Client: The target is a T9SS type A sorting domain-containing protein from Chitinophagaceae bacterium LY-5. How can a minibinder satisfy a site that mixes exposed strand backbone, aromatic rings and polar side chains?

Target sequence: ATYTITWSTVLPIVLNNFYATAITCNKAHLNWHASNAVNFTHFEIEKSVDGMSYVNLATIPYNEMESKYSFYDNQLSNGNTYYRLKLVDRDGTFKYSKIIFITSSCNSKNITVFPNPLTTDVVNITGLNGKVQLELCDISGKIISRQTSSNYQERIDMAGLSSGIYILKVIDKNGRLLQSVRINKLK

Starting binder: MKNYQNTLSIELDDISEPGFFEGKAYVFDSETDRLYEIPIKMRLPKGLSPNEIAEALRKEALRKLEELQ

Co-folded model of the target and the binder:
Amino acid sequence: ATYTITWSTVLPIVLNNFYATAITCNKAHLNWHASNAVNFTHFEIEKSVDGMSYVNLATIPYNEMESKYSFYDNQLSNGNTYYRLKLVDRDGTFKYSKIIFITSSCNSKNITVFPNPLTTDVVNITGLNGKVQLELCDISGKIISRQTSSNYQERIDMAGLSSGIYILKVIDKNGRLLQSVRINKLK
Amino acid sequence: MKNYQNTLSIELDDISEPGFFEGKAYVFDSETDRLYEIPIKMRLPKGLSPNEIAEALRKEALRKLEELQ
């Protein structure tokens, strides 16, 4: 066996709070904090969809005057997406951060509304992907309202509507019906 | 109750070393601009795929979030 006695005037980079959020079902916001680095040059963001094979997404330079870093990944797949940072020193040696993952789905079957039954005037919708049209209809099919969304979550104001069953239709930018969701308004 | 599913990020310590996981989940609350760290310790069966590990960790993180509420 061998051992190595090392000491260094080089402080290793301190990486804190590496996490991601899904802003939309296909877009993630990566965040991390880093400090206390000497001879450190840059981060390389690596992405995987299977947790085993990683591809490089971006190179982010280290700035000694910055402690907070962020990056937007606009190409999330359905299911799990795994990220790691390659932490690169000036001499080309490197280490990896811990792997993080998030879960996302651009599947119409993941669109949910809550609360349902609705006992207040506002219903929340999650699981939206990209630009969609939200059509609220009564049980006869009469369109009550329309609104456009580019967000993962939305709220629909149902104040003034009678109690009863409503249908929320989620329609993509091409006019295709992605999902219909039944809303039971109790008051 | 907030829907945390799309804001939940989970740190994996080593997907290729099954057995005992010790790590964190991060939940970002954009309304208060607060980041919550939830420690996760659990035993995982040998032979799980990365996706199976991720799902087990996600379920545990959500369970712990329910305990905080």

Consultant: Structures and outcomes here are all computed, so every verdict reflects prediction rather than measured affinity. Residues are the binder's unless marked as the target's.

Client: Take lysine in place of Gln5, which grazes target Thr103, and glutamate in place of noncontacting Asp14. Does this variant at least match the start?

Consultant: Yes, it is predicted to surpass it and becomes the running best. Neither new residue makes steady contact, so the benefit may be indirect: Glu11 gains a salt bridge to target Lys98, and Tyr26 a hydrogen bond to target Asn17.

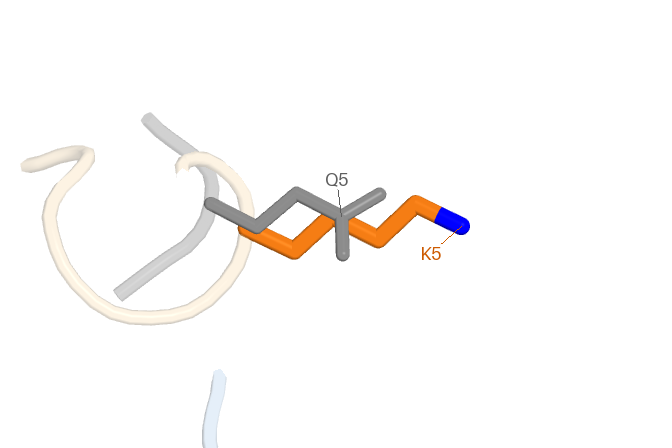
Lysine in place of Gln5, with old side chains gray, new ones orange and target residues, when close enough to appear, blue. In every panel, a dashed line is a polar contact in that particular model; a bond that most other predictions lack is treated as absent in the text.

Client: Assess phenylalanine in place of both Lys5 and Leu35, alanine in place of Leu8 and threonine in place of Arg58. Lys5 is free, Leu8 skims target residues 101–103, and Leu35 and Arg58 meet target Tyr19 and Thr103, respectively.

Consultant: A large affinity loss is predicted. Both phenylalanines find contacts, but Thr58 hardly reaches the target, and Asn6 loses its backbone hydrogen bond to target Ala22. Added rings apparently cannot compensate.

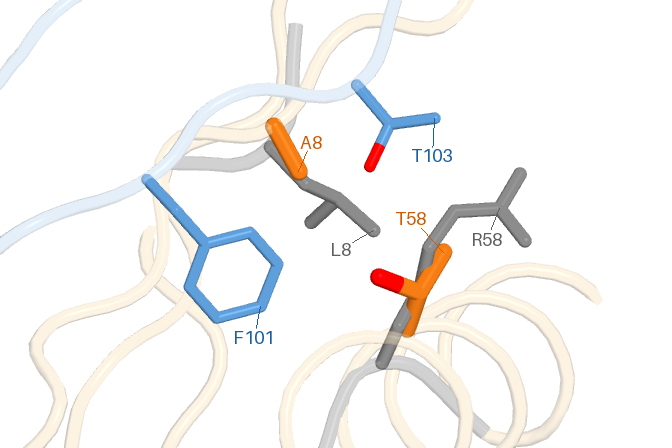
Alanine in place of Leu8 and threonine in place of Arg58, with target Phe101 and Thr103.

Client: Leu12 nestles against target Tyr82, Ile99 and Phe101, while Asp13 pairs with target Lys98. With valine in place of Leu12 and threonine in place of Asp13, do we lose affinity?

Consultant: Yes, predicted affinity falls. Val12 keeps the backbone bond to target Ile99 but loses the packing, and both salt bridges to target Lys98 disappear. Shorter reach and lost charge may each contribute.

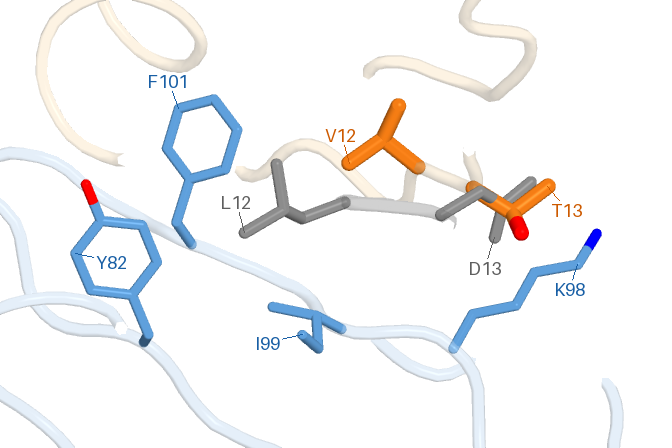
Valine in place of Leu12 and threonine in place of Asp13, with target Tyr82, Lys98, Ile99 and Phe101.

Client: Does leucine in place of Ile10, glycine in place of Leu12 and lysine in place of Arg58 equal the running best? Ile10 grips target Phe101 through backbone and side chain, alongside Leu12; Arg58 contacts target Thr103.

Consultant: No, it is predicted to fall far short. No reliable pose emerges, though glycine plausibly removes hydrophobic cover and loosens the loop.

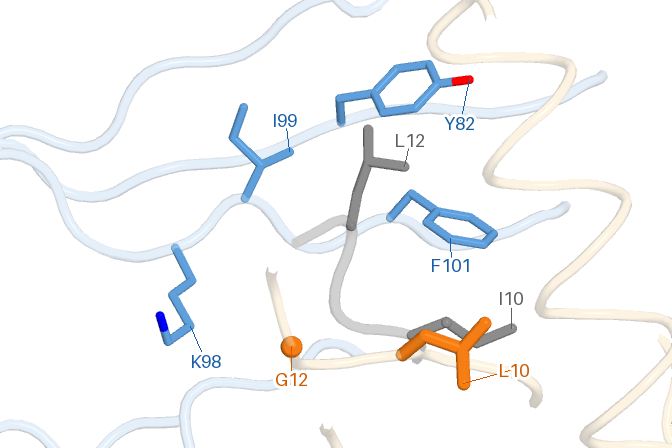
Leucine in place of Ile10 and glycine in place of Leu12, with target Tyr82, Ile99 and Phe101.

Client: Is a gain or loss likely with methionine in place of Leu8 and glutamine in place of Glu37? The originals only brush the target, around its Phe101 and Asn17, respectively.

Consultant: A gain is predicted, and both carry forward. Met8 remains peripheral, while Gln37 hydrogen-bonds to target Asn17 as Tyr26 gives up that bond. An amide, able to donate and accept, may suit this partner.

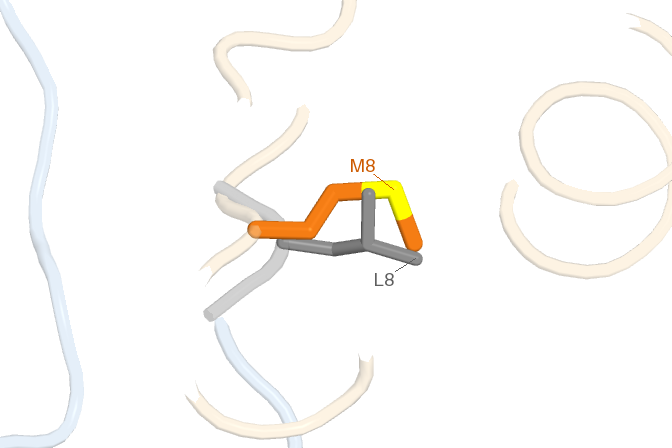
Methionine in place of Leu8.

Client: Phe28 rests on target Thr21, and helix residue Ala54 on target Tyr82 and Phe101. Does tyrosine in place of Phe28, with isoleucine in place of Ala54, cost affinity?

Consultant: Yes, modelled affinity drops sharply. Tyr28 makes only glancing contact. Ile54 adds target Asn80, but Pro50 leaves target Gly51 and Met52, suggesting that bulk props the helix away.

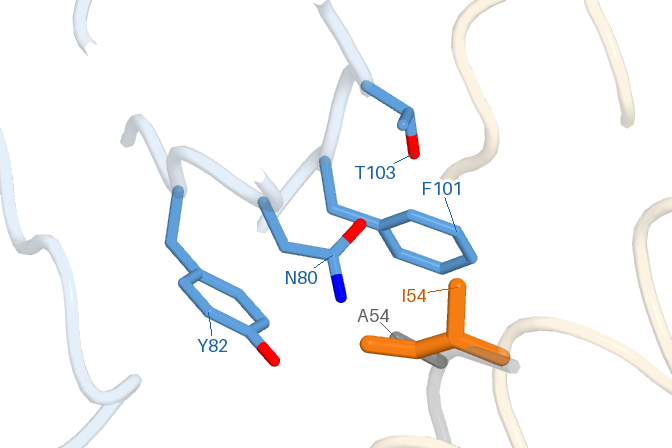
Isoleucine in place of Ala54, with target Asn80, Tyr82 and Phe101.

Client: Consider tryptophan in place of peripheral Met8, glycine in place of Glu11, which pairs with target Lys98, and alanine in place of Phe28, on target Thr21. Does that clear the bar?

Consultant: No, the prediction is far worse. Trp8 reaches target Thr103, but Gly11 forms no salt bridge and Ala28 no lasting contact. Glycine may also destabilize the strand.

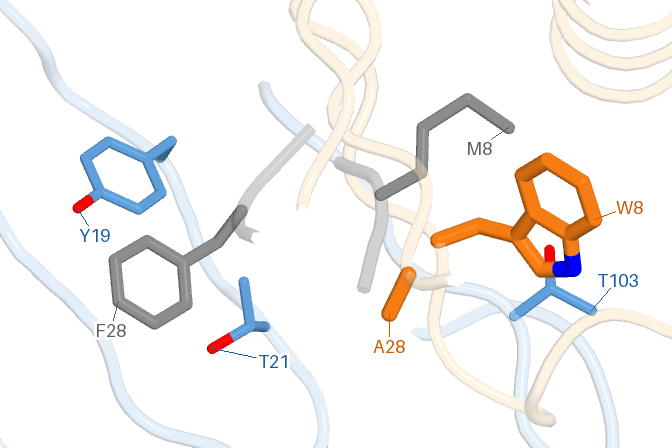
Tryptophan in place of Met8 and alanine in place of Phe28, with target Tyr19, Thr21 and Thr103.

Client: Assess glutamate in place of Asp13, threonine in place of Phe28 and alanine in place of Glu55. Asp13 currently just leans on target Lys98, Phe28 meets target Thr21, and Glu55 has no partner.

Consultant: Affinity is expected to rise, making this the running best. Glu13 forms a salt bridge with target Lys98, and Thr28 hydrogen-bonds to target Thr21. A longer acid and a matching hydroxyl could both help.

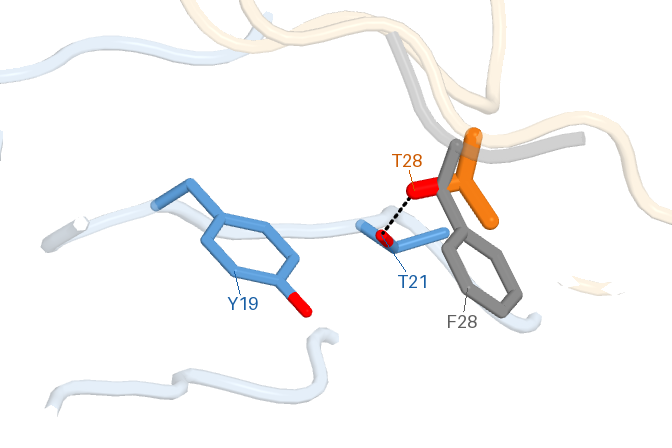
Threonine in place of Phe28, with target Tyr19 and Thr21.

Client: Do we lose affinity with asparagine in place of Gly19 and glycine in place of Ala61? Neither original steadily touches the target.

Consultant: Yes, predicted affinity falls steeply. Neither replacement makes contact, and Asn6 loses its bond to target Ala22. The contacts explain little; a strained loop or weakened helix is possible.

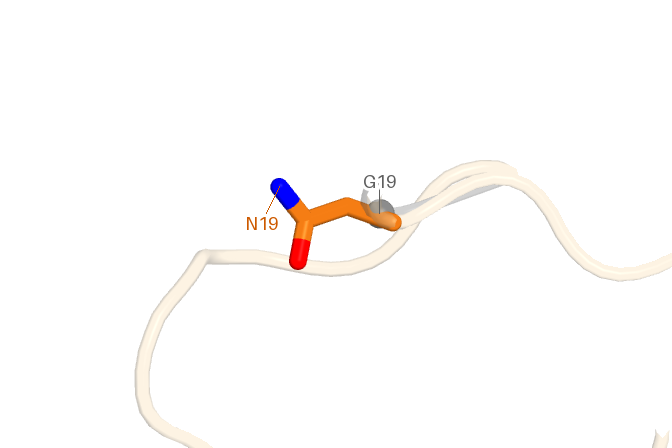
Asparagine in place of Gly19.

Client: Take tyrosine in place of Lys5, tryptophan in place of Asn6, phenylalanine in place of Ile10 and methionine in place of Pro50. On the target, these respectively graze Thr103, bond to Ala22, grip Phe101 and cover Gly51, Met52 and Tyr82. Does this match the running best?

Consultant: No, it is predicted to be much weaker. The pose shifts, losing the bonds to target Ala22 and Thr21 and the contact with target Met52, although Phe10 retains its grip. The combined bulk probably fits poorly.

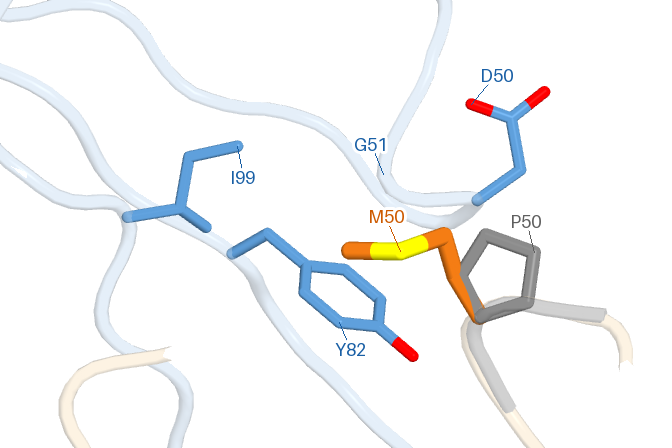
Methionine in place of Pro50, with the old binder laid onto the new pose near target Gly51 and Tyr82.

Client: Gain or loss for leucine in place of Ile10, arginine in place of Glu11 and lysine in place of Ala54? Ile10 and Ala54 share target Phe101; Glu11 pairs with target Lys98.

Consultant: A large loss is expected, with no dependable pose. Arginine may repel target Lys98, while Lys54 would push charge against aromatic rings.

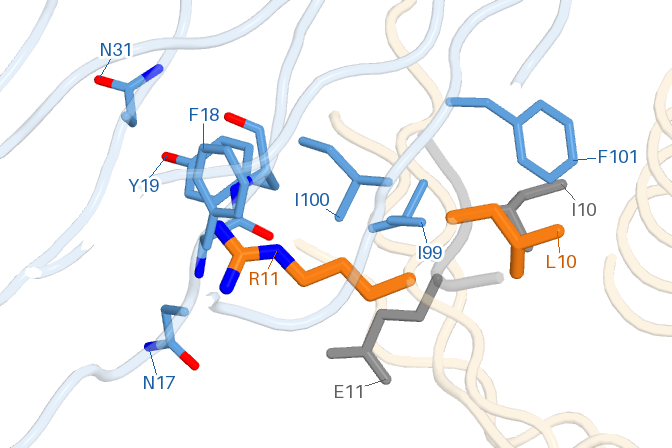
Leucine in place of Ile10 and arginine in place of Glu11, overlaid on the earlier pose near target Ile100 and Phe101.

Client: Does affinity suffer with tyrosine in place of Asn6, glutamate in place of Thr28 and proline in place of both Ile15 and Ala54? Asn6 and Thr28 bond to target Ala22 and Thr21, Ile15 is now free, and Ala54 faces the target's rings.

Consultant: Yes, computed affinity falls greatly, and the placement is uncertain. Pro54 may disrupt the helix, and Glu28 removes a bonding hydroxyl.

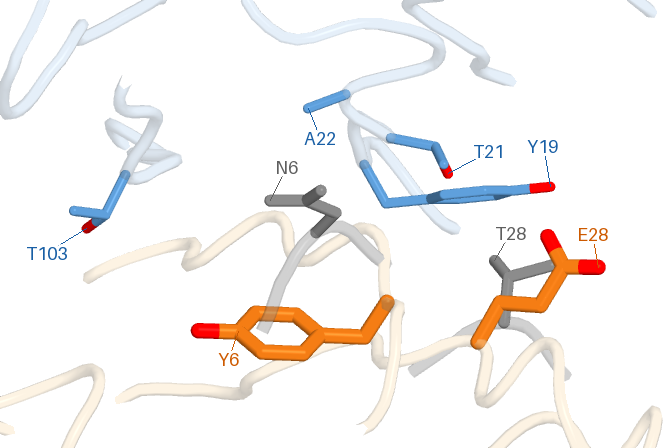
Tyrosine in place of Asn6 and glutamate in place of Thr28, overlaid on the earlier pose near target Thr21 and Ala22.

Client: Ile10 holds target Phe101, and Glu11 and Glu13 pair with target Lys98. Does threonine in place of Ile10, with lysine in place of both glutamates, meet the bar?

Consultant: No, it is predicted to miss widely, without a trustworthy pose. Repulsion from target Lys98 and lost hydrophobic surface are plausible causes.

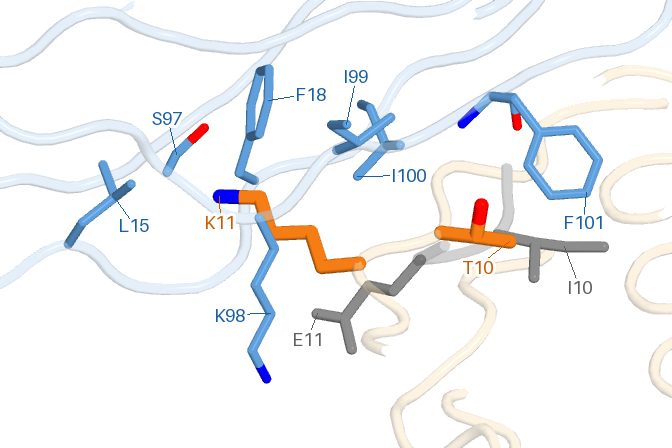
Lysine in place of Glu11 and threonine in place of Ile10, overlaid on the earlier pose near target Lys98 and Phe101.

Client: Assess tyrosine in place of Leu12, tryptophan in place of Tyr26, histidine in place of Pro50 and phenylalanine in place of Ala54. Tyr26 lies against target Asn17 and Tyr19; the others surround target Tyr82.

Consultant: Much lower affinity is predicted, and no convincing complex forms. Larger rings probably overcrowd an already close fit.

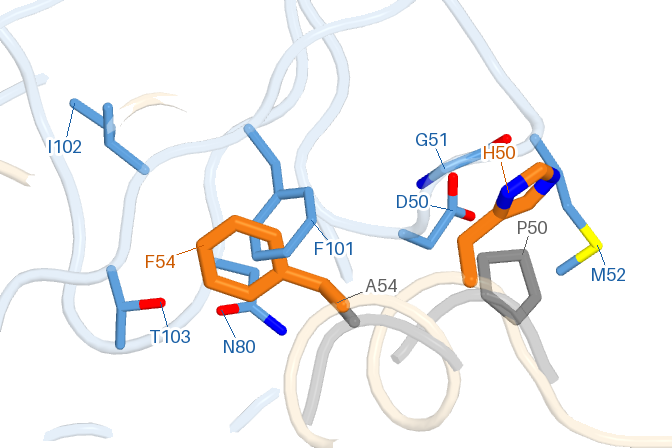
Histidine in place of Pro50 and phenylalanine in place of Ala54, overlaid on the earlier pose near target Gly51, Met52 and Phe101.

Client: Do we lose affinity with serine in place of Thr7, proline in place of Glu17 and leucine in place of both Phe20 and Ser30? Only Thr7 has a steady partner, target Thr21.

Consultant: No, predicted affinity rises, and these replacements stay. Ser7 keeps that contact and hydrogen-bonds to the backbone of target Ala22 as Asn6 lets go. Tyr26 regains its bond to target Asn17, Leu30 brushes the surface, and Pro17 and Leu20 stay clear. The rearranged bonds may explain the gain.

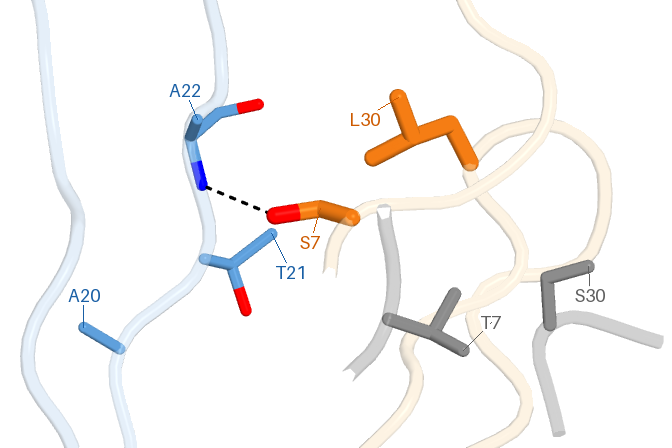
Serine in place of Thr7 and leucine in place of Ser30, with target Ala20, Thr21 and Ala22.

Client: Which design is best overall?

Consultant: That variant, with a confidently modelled interface, is predicted to bind far better than the start: MKNYKNSMSIELEEISPPGLFEGKAYVTDLETDRLYQIPIKMRLPKGLSPNEIAAALRKEALRKLEELQ

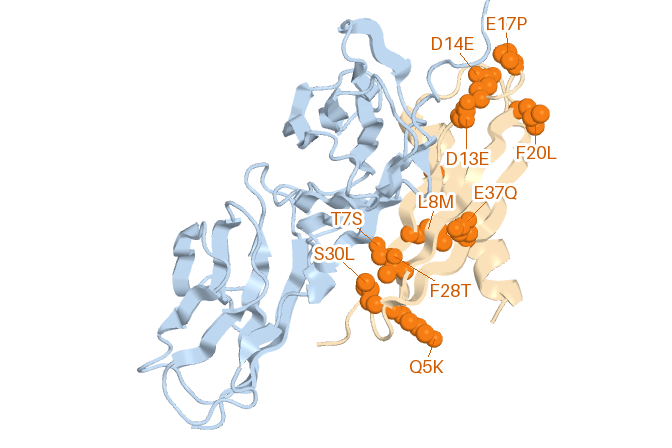
The final complex, with the target pale blue, the binder pale orange and changed side chains as orange spheres.

Client: What does this target want?

Consultant: Replacements come in groups, so individual preferences are inferences. The predictions favor backbone pairing from Ile10 and Leu12 to target Phe101 and Ile99, with aliphatic side chains covering the target's rings. On the helix, they favor compact Pro50 and Ala54, hydrophobic Leu57, Asn51 bonding to target Asn80 and Tyr82, and long Arg58 reaching target Thr103.

They also favor glutamates at 11 and 13 for target Lys98, small hydroxyl residues at 7, 9 and 28 for target residues 20–22, and Tyr26 and Leu35 over target Tyr19. They disfavor positive charge near target Lys98, shortening Leu12, bulk at 50 or 54, and new glycine or proline within the strand or helix.